# Designing a minibinder against KdsC

A phenylalanine juts from a helix of the bacterial enzyme KdsC (3-deoxy-D-manno-octulosonate 8-phosphate phosphatase), beside an exposed strand edge. A 75-residue minibinder is modelled against this site. All structures and binding effects here are computed, not measured, and may be mistaken.

Target: MGDEMTKLKIPKSIKYIISDFDGIITDNCVYVDNNLNATRKINFKDMIGLSRLKKAGIEIIFVSGEKNAIIDMLTDRFHLAENHQNIRVKIDVLKDIISRYNLKDNEYLYMGDDINDLECLEYSKIKITVPNAVNRIKKIKKIQITNAQGGDGAFREVADCLLNL

Starting binder: MSDSDEITFLLSNEDGNEAVYITAEASDAEQAADFLIDLAEDFNWDIGVEPNEGASSEEARRVVRRLRRRLRRRR

Backbone model:
């Protein structure tokens, strides 16, 4: 009824966005060609969001359980502070990031979409997931869910919210 | 539904065993091309462009033709 779109509530104190890659920047699908090479698909509007955040002085750190050339390409192109790939236990990486940058709980947010993000999402004061996340993640207390799907504007939506008032 | 206004870039390394698809709205196509051509050159990757799978709008098809000509000239 009506056009009520849930508006994300992101404090302006955020300095860091720490995020999974697959399922947030991608649609969490693997695309296979006729030679069985696997690839990912991302949307350019999320890359615009990433660019705008960096221009505004917000740091972005990807923490992925997998390895992808595109993560390294984006890290280099946008001068991201760091990325973490092939991570088995993401909560250890998150706590290390918080400690090294001396981040208060209102100075970072975490984005994730699957069970391997559960501990990081529960630990973080500001936590965001996407509509195409697994149901267990969407049920985390105080989690916010983007209106846009992962891989199709979800990261852009977060960027626009943080930067647009 | 309506035809898609999205286009798809494919960036791939020389061996073709690493690749990424980047989709963009036709209205963002020139901005996307500018960024992605530079990105591909920085990593010595190839770049191509195609209409999205399925039915494409006339705008998306026109944009893809224009971008393919642009990509051919830089080779």
């Amino acid at each position: 009824m009506g056009d009520e779109m849930t508006k994300l509530k992101i404090p302006k104190s955020i300095k860091y966005i720490i995020s999974d890659f697959d399922g947030i920047i991608t649609d969490n699908c693997v695309y296979v060609d006729n030679n069985l090479n696997a690839t990912r698909k991302i949307n350019f509007k999320d890359m615009i969001g990433l660019s705008r955040l960096k221009k505004a002085g917000i740091e972005i750190i990807f923490v992925s359980g997998e390895k992808n050339a595109i993560i390294d390409m984006l890290t280099d192109r946008f001068h991201l502070a760091e990325n973490h790939q092939n991570i088995r236990v993401k909560i250890d990486v998150l706590k290390d990031i918080i400690s090294r940058y001396n981040l208060k709980d209102n100075e970072y947010l975490y984005m994730g979409d699957d069970i391997n993000d559960l501990e990081c999402l529960e630990y973080s004061k500001i936590k965001i997931t996407v509509p195409n996340a697994v149901n267990r993640i969407k049920k985390i207390k105080k989690i916010q869910i983007t209106n846009a799907q992962g891989g199709d504007g979800a990261f852009r939506e977060v960027a626009d919210c943080l930067l647009n008032l | 539904m309506s035809d898609s206004d999205e286009i798809t870039f494919l960036l791939s390394n020389e061996d073709g065993n690493e690749a990424v698809y980047i989709t963009a709205e036709a209205s963002d196509a020139e901005q996307a091309a500018d960024f992605l051509i530079d990105l591909a050159e920085d990593f010595n990757w190839d770049i191509g462009v195609e209409p999205n799978e399925g039915a494409s709008s006339e705008e998306a098809r026109r944009v893809v033709r224009r971008l393919r000509r642009r990509l051919r000239r830089r080779r």

The binder's second strand runs along target residues 37 to 43. Its first helix covers that phenylalanine, F44, and reaches target M47, M73 and R77. Each round edits the current lead, initially the starting binder, and edited positions are always the binder's.

## The helix face and the strand edge

Round 1: what follows from D to Q at position 28 and F to L at position 35, both in the helix?

Prediction: The variant scores below the current lead and is dropped. Q28 gains contact with target F44, but L35 keeps only F78 of the ring's former partners, target F44, M47, R77 and F78.

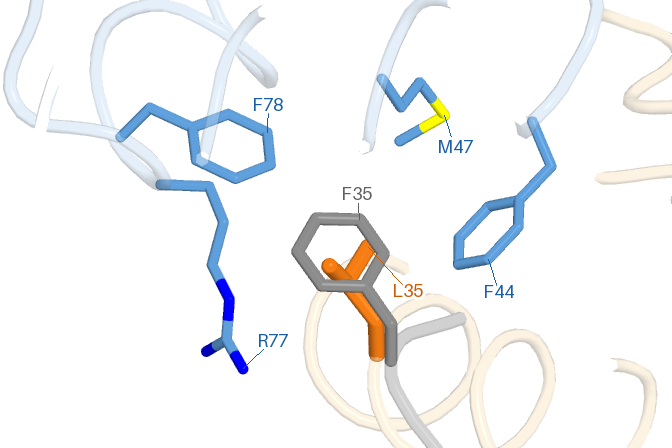
F to L at position 35 near target F44, M47, R77 and F78, with the old side chain gray, the new one orange and target residues blue. Only one of the repeated predictions is pictured each time, with dashes for its possible hydrogen bonds; the text counts only contacts that most of the models share.

Round 2: how about N to S at loop position 17 and A to S at strand position 19?

Prediction: The pair is predicted to stabilize the complex, and this becomes the current lead. S17 pairs its backbone with target A38, and S19 with A38 and R40, replacing looser backbone bonds to target N37 and T39. A longer shared sheet is the likely gain, though neither serine can take sole credit.

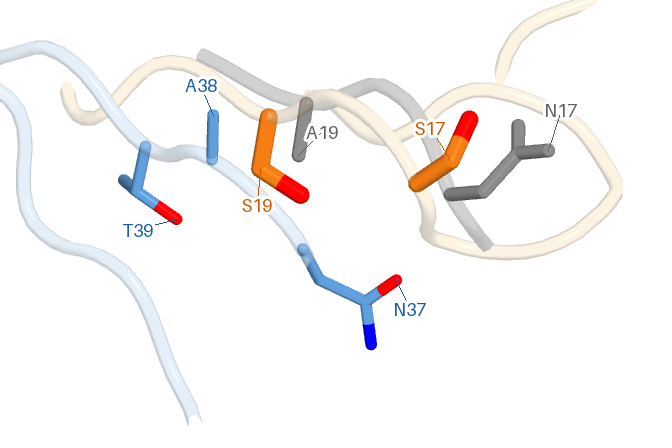
The serine edits at positions 17 and 19 beside target N37, A38 and T39.

Round 3: what do S to R at position 17 and F to N at helix position 43 do?

Prediction: The score holds level, so the lead stays. R17 keeps the bond to target A38, which needs only backbone atoms. N43 loses target D76 but still touches M73.

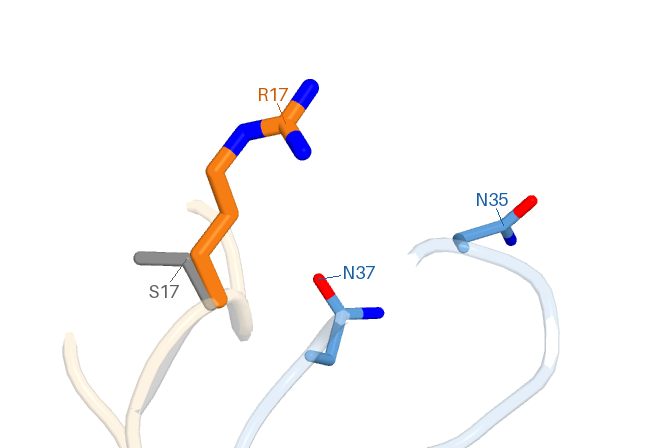
S to R at position 17 near target N35 and N37.

Round 4: what of E to F at strand position 18 with D to Y at position 28?

Prediction: This scores far below the lead. F18 rests on target A69 and I70 but cannot make glutamate's hydrogen bond to the A69 backbone, and both serines lose their pairing with target A38. Y28 finds no lasting partner.

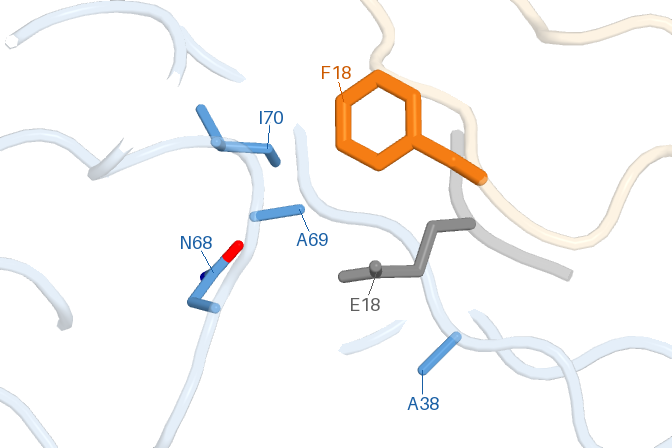
E to F at position 18 among target A38, N68, A69 and I70.

Round 5: how does the strand respond to Y to N at position 21 and I to V at position 22?

Prediction: Little changes, and the lead is kept. N21 gives up packing on target T39 and K41 but preserves the backbone bonds to R40 and I42. V22 loses target M47 yet still meets I42 and F44.

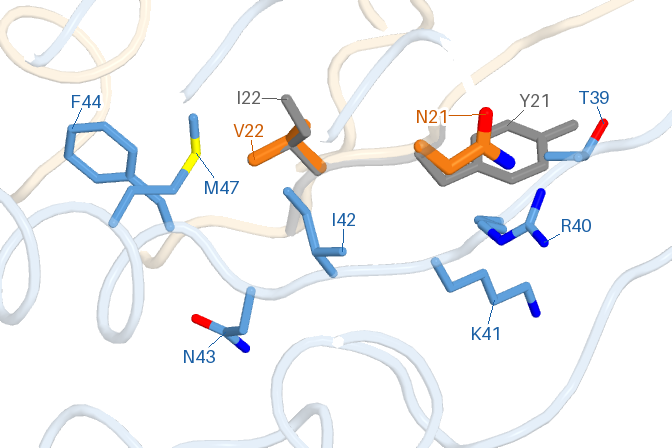
The edits at positions 21 and 22 along target T39 to F44 and M47.

Round 6: what comes of E to N at position 6, in the first strand, and A to G at position 24, in the second?

Prediction: Together they are predicted to destabilize the complex greatly. Position 6 has little contact either way. G24 lacks the methyl that sat on target F44, and binder Q31 and F35 also leave that ring, suggesting a loosened pocket.

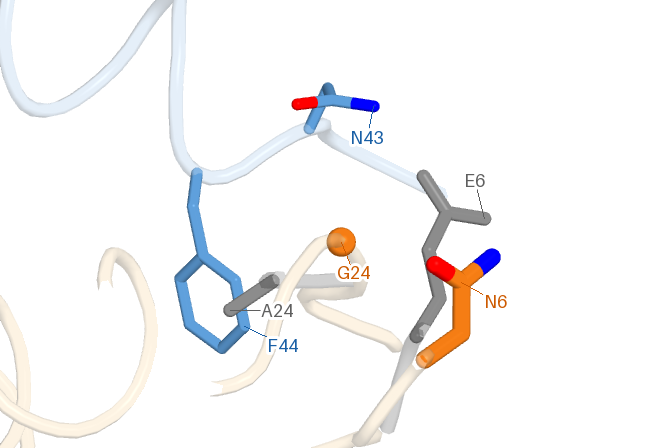
The edits at positions 6 and 24 near target N43 and F44.

Round 7: and S to A at position 19 with I to K at position 22?

Prediction: The variant falls far below the lead, with no reliable binding arrangement. The starting binder accommodates A19, so suspicion falls on K22, which would put a charge against nonpolar target I42, F44 and M47.

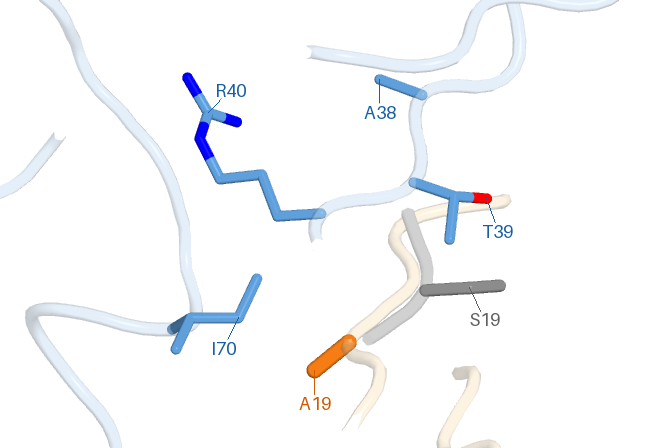
S to A at position 19, laid onto the earlier design's pose, near target A38, T39, R40 and I70.

Round 8: what happens with F to I at position 35 and N to G at loop position 44?

Prediction: It scores about even, and the lead stands. I35 loses target F78 but holds F44 and R77, so an aromatic ring seems optional here. The loop position has no stable target contact before or after.

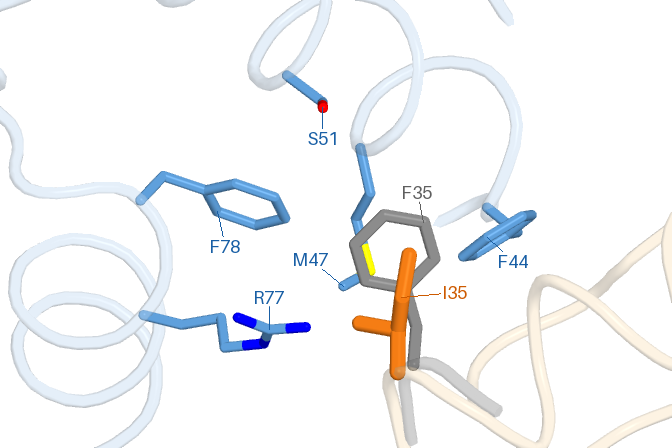
F to I at position 35 among target F44, M47, R77 and F78.

Round 9: where do S to K at position 19 and F to I at position 43 leave the design?

Prediction: Below the lead. K19 forms a salt bridge with target D33, but positions 17 and 19 lose their pairing with target A38, which may cost more. I43 keeps target M73 and loses D76.

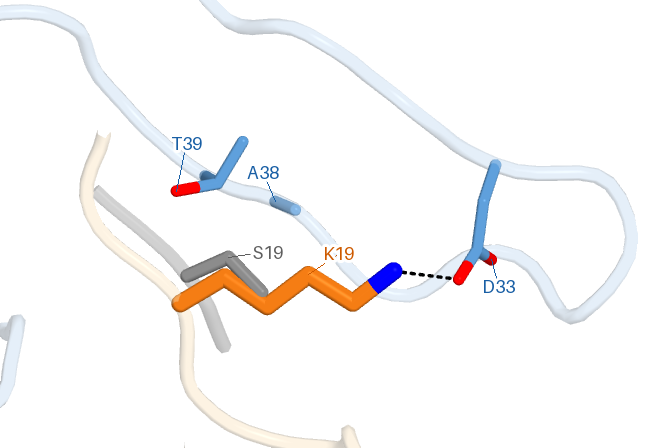
S to K at position 19 with target D33, A38 and T39.

Round 10: what about Y to D at position 21 and F to T at position 35?

Prediction: A large destabilization is predicted, and no trustworthy pose emerges. The edits remove rings that lay on target T39 and K41 and on F44, R77 and F78. Aspartate also suits strands poorly, but this round cannot separate the two effects.

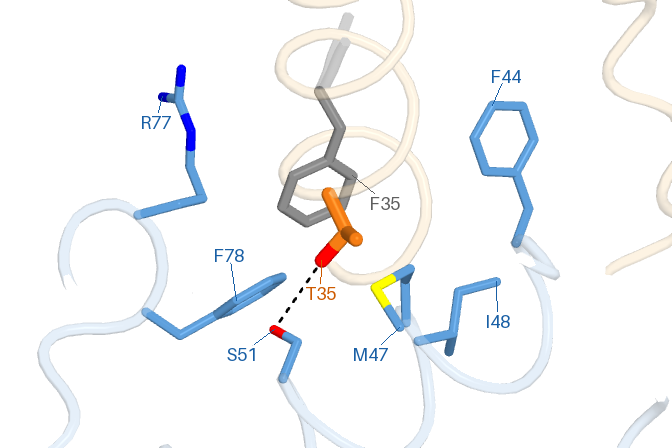
F to T at position 35 near target F44, M47, R77 and F78.

Round 11: how does E to I at position 18 fare with D to Y at position 28?

Prediction: It scores far below the lead. I18 trades the hydrogen bond to target A69 for packing on I70, and Y28 again lacks a partner. Since round 4 shares Y28, either position could be responsible.

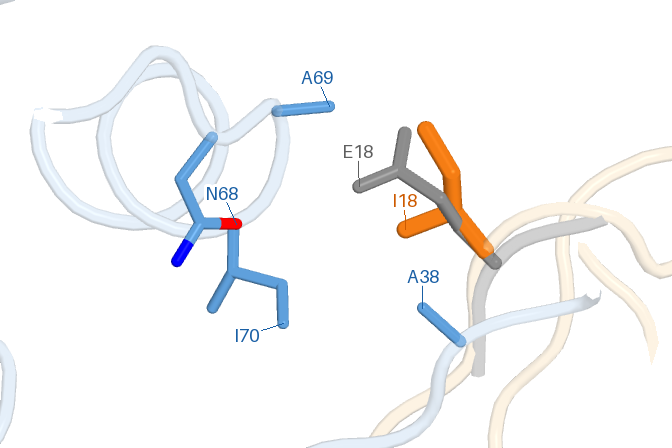
E to I at position 18 near target N68, A69 and I70.

## The helix and loop over target M73

Round 12: what is the effect of A to Y at helix position 32 and F to W at position 43?

Prediction: The complex is predicted to be much less stable. Y32 still meets target F44, and W43 shifts from target D76 to D72 while keeping M73. Binder Q31 and L36 lose target F44 and M47, perhaps because the added bulk displaces the helix.

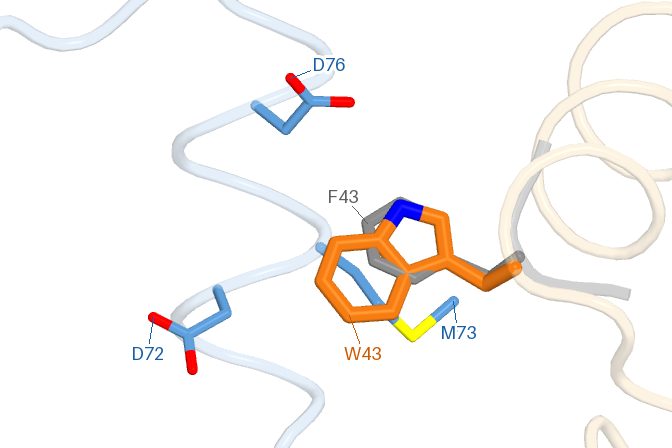
F to W at position 43 against target D72, M73 and D76.

Round 13: what results from F to T at position 35 and L to M at helix position 39?

Prediction: This scores above the current lead and replaces it. T35 touches only target F44, while M39 adds target M47 and L74 to leucine's M73 and R77. Flexible methionine plausibly uses room the ring vacates. T35 is evidently tolerated in this company, which points toward D21 in round 10.

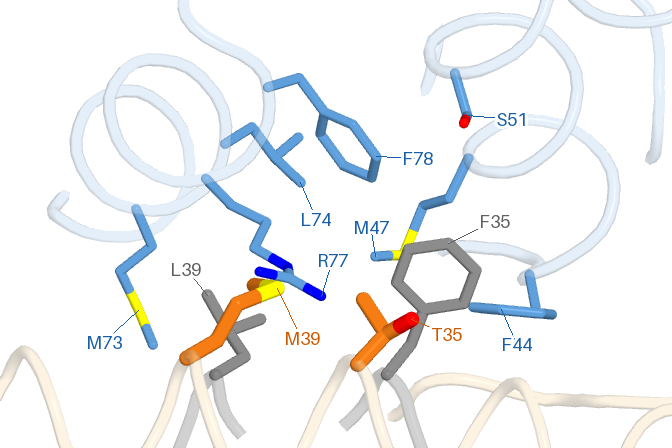
The edits at positions 35 and 39 facing target F44, M47, M73, L74 and R77.

Round 14: how do A to L at helix position 40 and W to K at loop position 45 compare?

Prediction: They are predicted to destabilize the complex sharply. Neither new residue holds a target contact, so tryptophan's cover over target A69 and M73 disappears. Binder M39 also loses target L74.

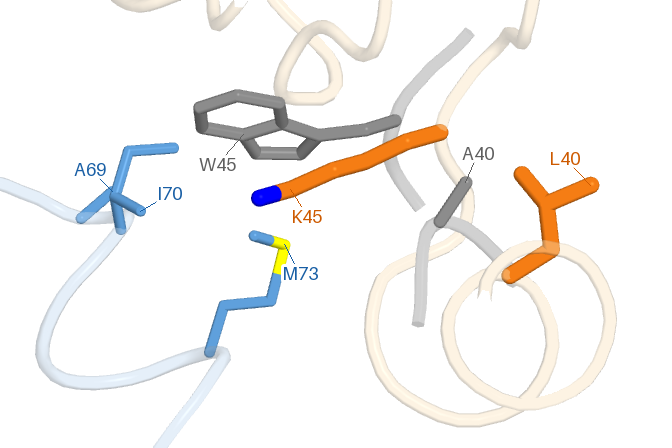
The edits at positions 40 and 45 near target A69, I70 and M73.

## The polar rim

Round 15: what follows E to F at position 18 and M to L at position 39?

Prediction: The score drops far below the lead, and the binder has no dependable placement. The edits remove glutamate's bond to target A69 and methionine's longer reach, and either loss could matter.

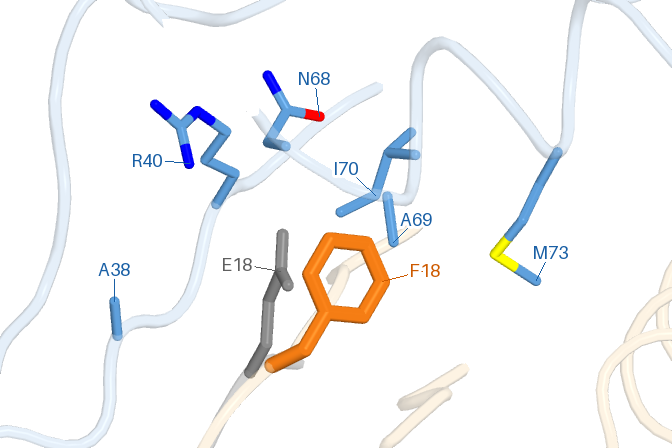
E to F at position 18, laid onto the earlier design's pose, near target N68, A69 and I70.

Round 16: what of S to E at position 19 and D to F at helix position 42?

Prediction: This too scores far below the lead. E19 keeps the strand pairing and adds a hydrogen bond to target T39, while F42 replaces a like-charge approach to target D76 with packing. These contacts do not explain the fall, though binder E18 loses target N68 and A69.

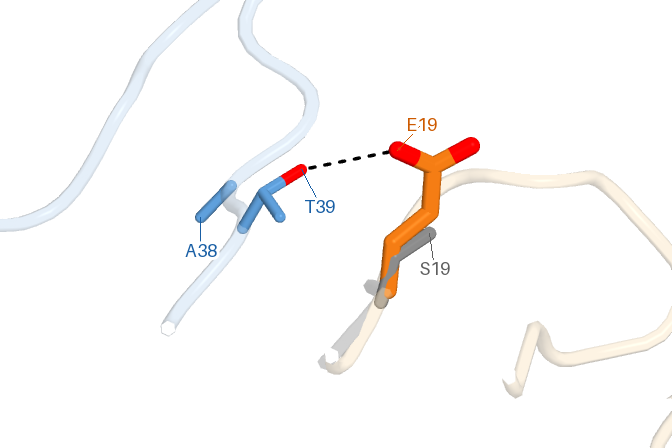
S to E at position 19 beside target A38 and T39.

Round 17: what do A to Q at position 24 and D to E at helix position 38 bring?

Prediction: They are predicted to destabilize the complex, so the lead stays. E38 preserves the salt bridge to target R77. Q24 still touches target F44, but binder Q31 no longer does, possibly through crowding.

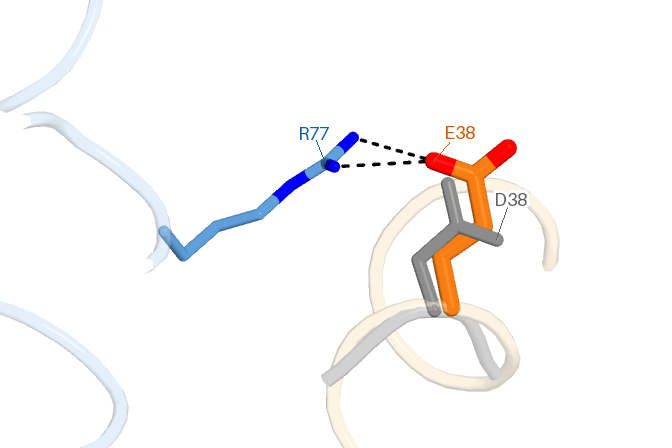
D to E at position 38 with target R77.

## What the site asks of a binder

The best design comes from round 13 and scores above the start, with a confidently modelled interface. It carries S17, S19, T35 and M39.

Final binder: MSDSDEITFLLSNEDGSESVYITAEASDAEQAADTLIDMAEDFNWDIGVEPNEGASSEEARRVVRRLRRRLRRRR

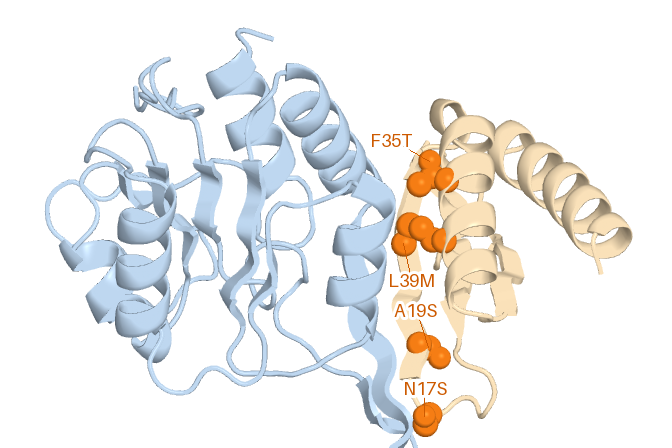
The final complex, with the target pale blue, the binder pale orange and side chains that differ from the start as orange spheres.

The predictions favor a binder strand paired with target A38, R40, I42 and F44 through positions 17, 19, 21 and 23. Serine suits position 19, while 17 and 21 allow some variety. Around target F44 they favor a nonpolar residue at binder position 22, alanines at 24 and 32, and threonine at 35 combined with methionine at 39, which reaches target M47, M73 and L74. At the rim, they favor keeping binder W45 over target A69 and M73, E18 bonded to the A69 backbone, and an acid at 38 facing target R77.

Designs score lower with charges at binder positions 19, 21, 22 or 45, hydrophobic replacements at 18, glycine or glutamine at 24, or tyrosine at 28 or 32. Each of these comes paired with another edit, so the individual cautions remain inferences.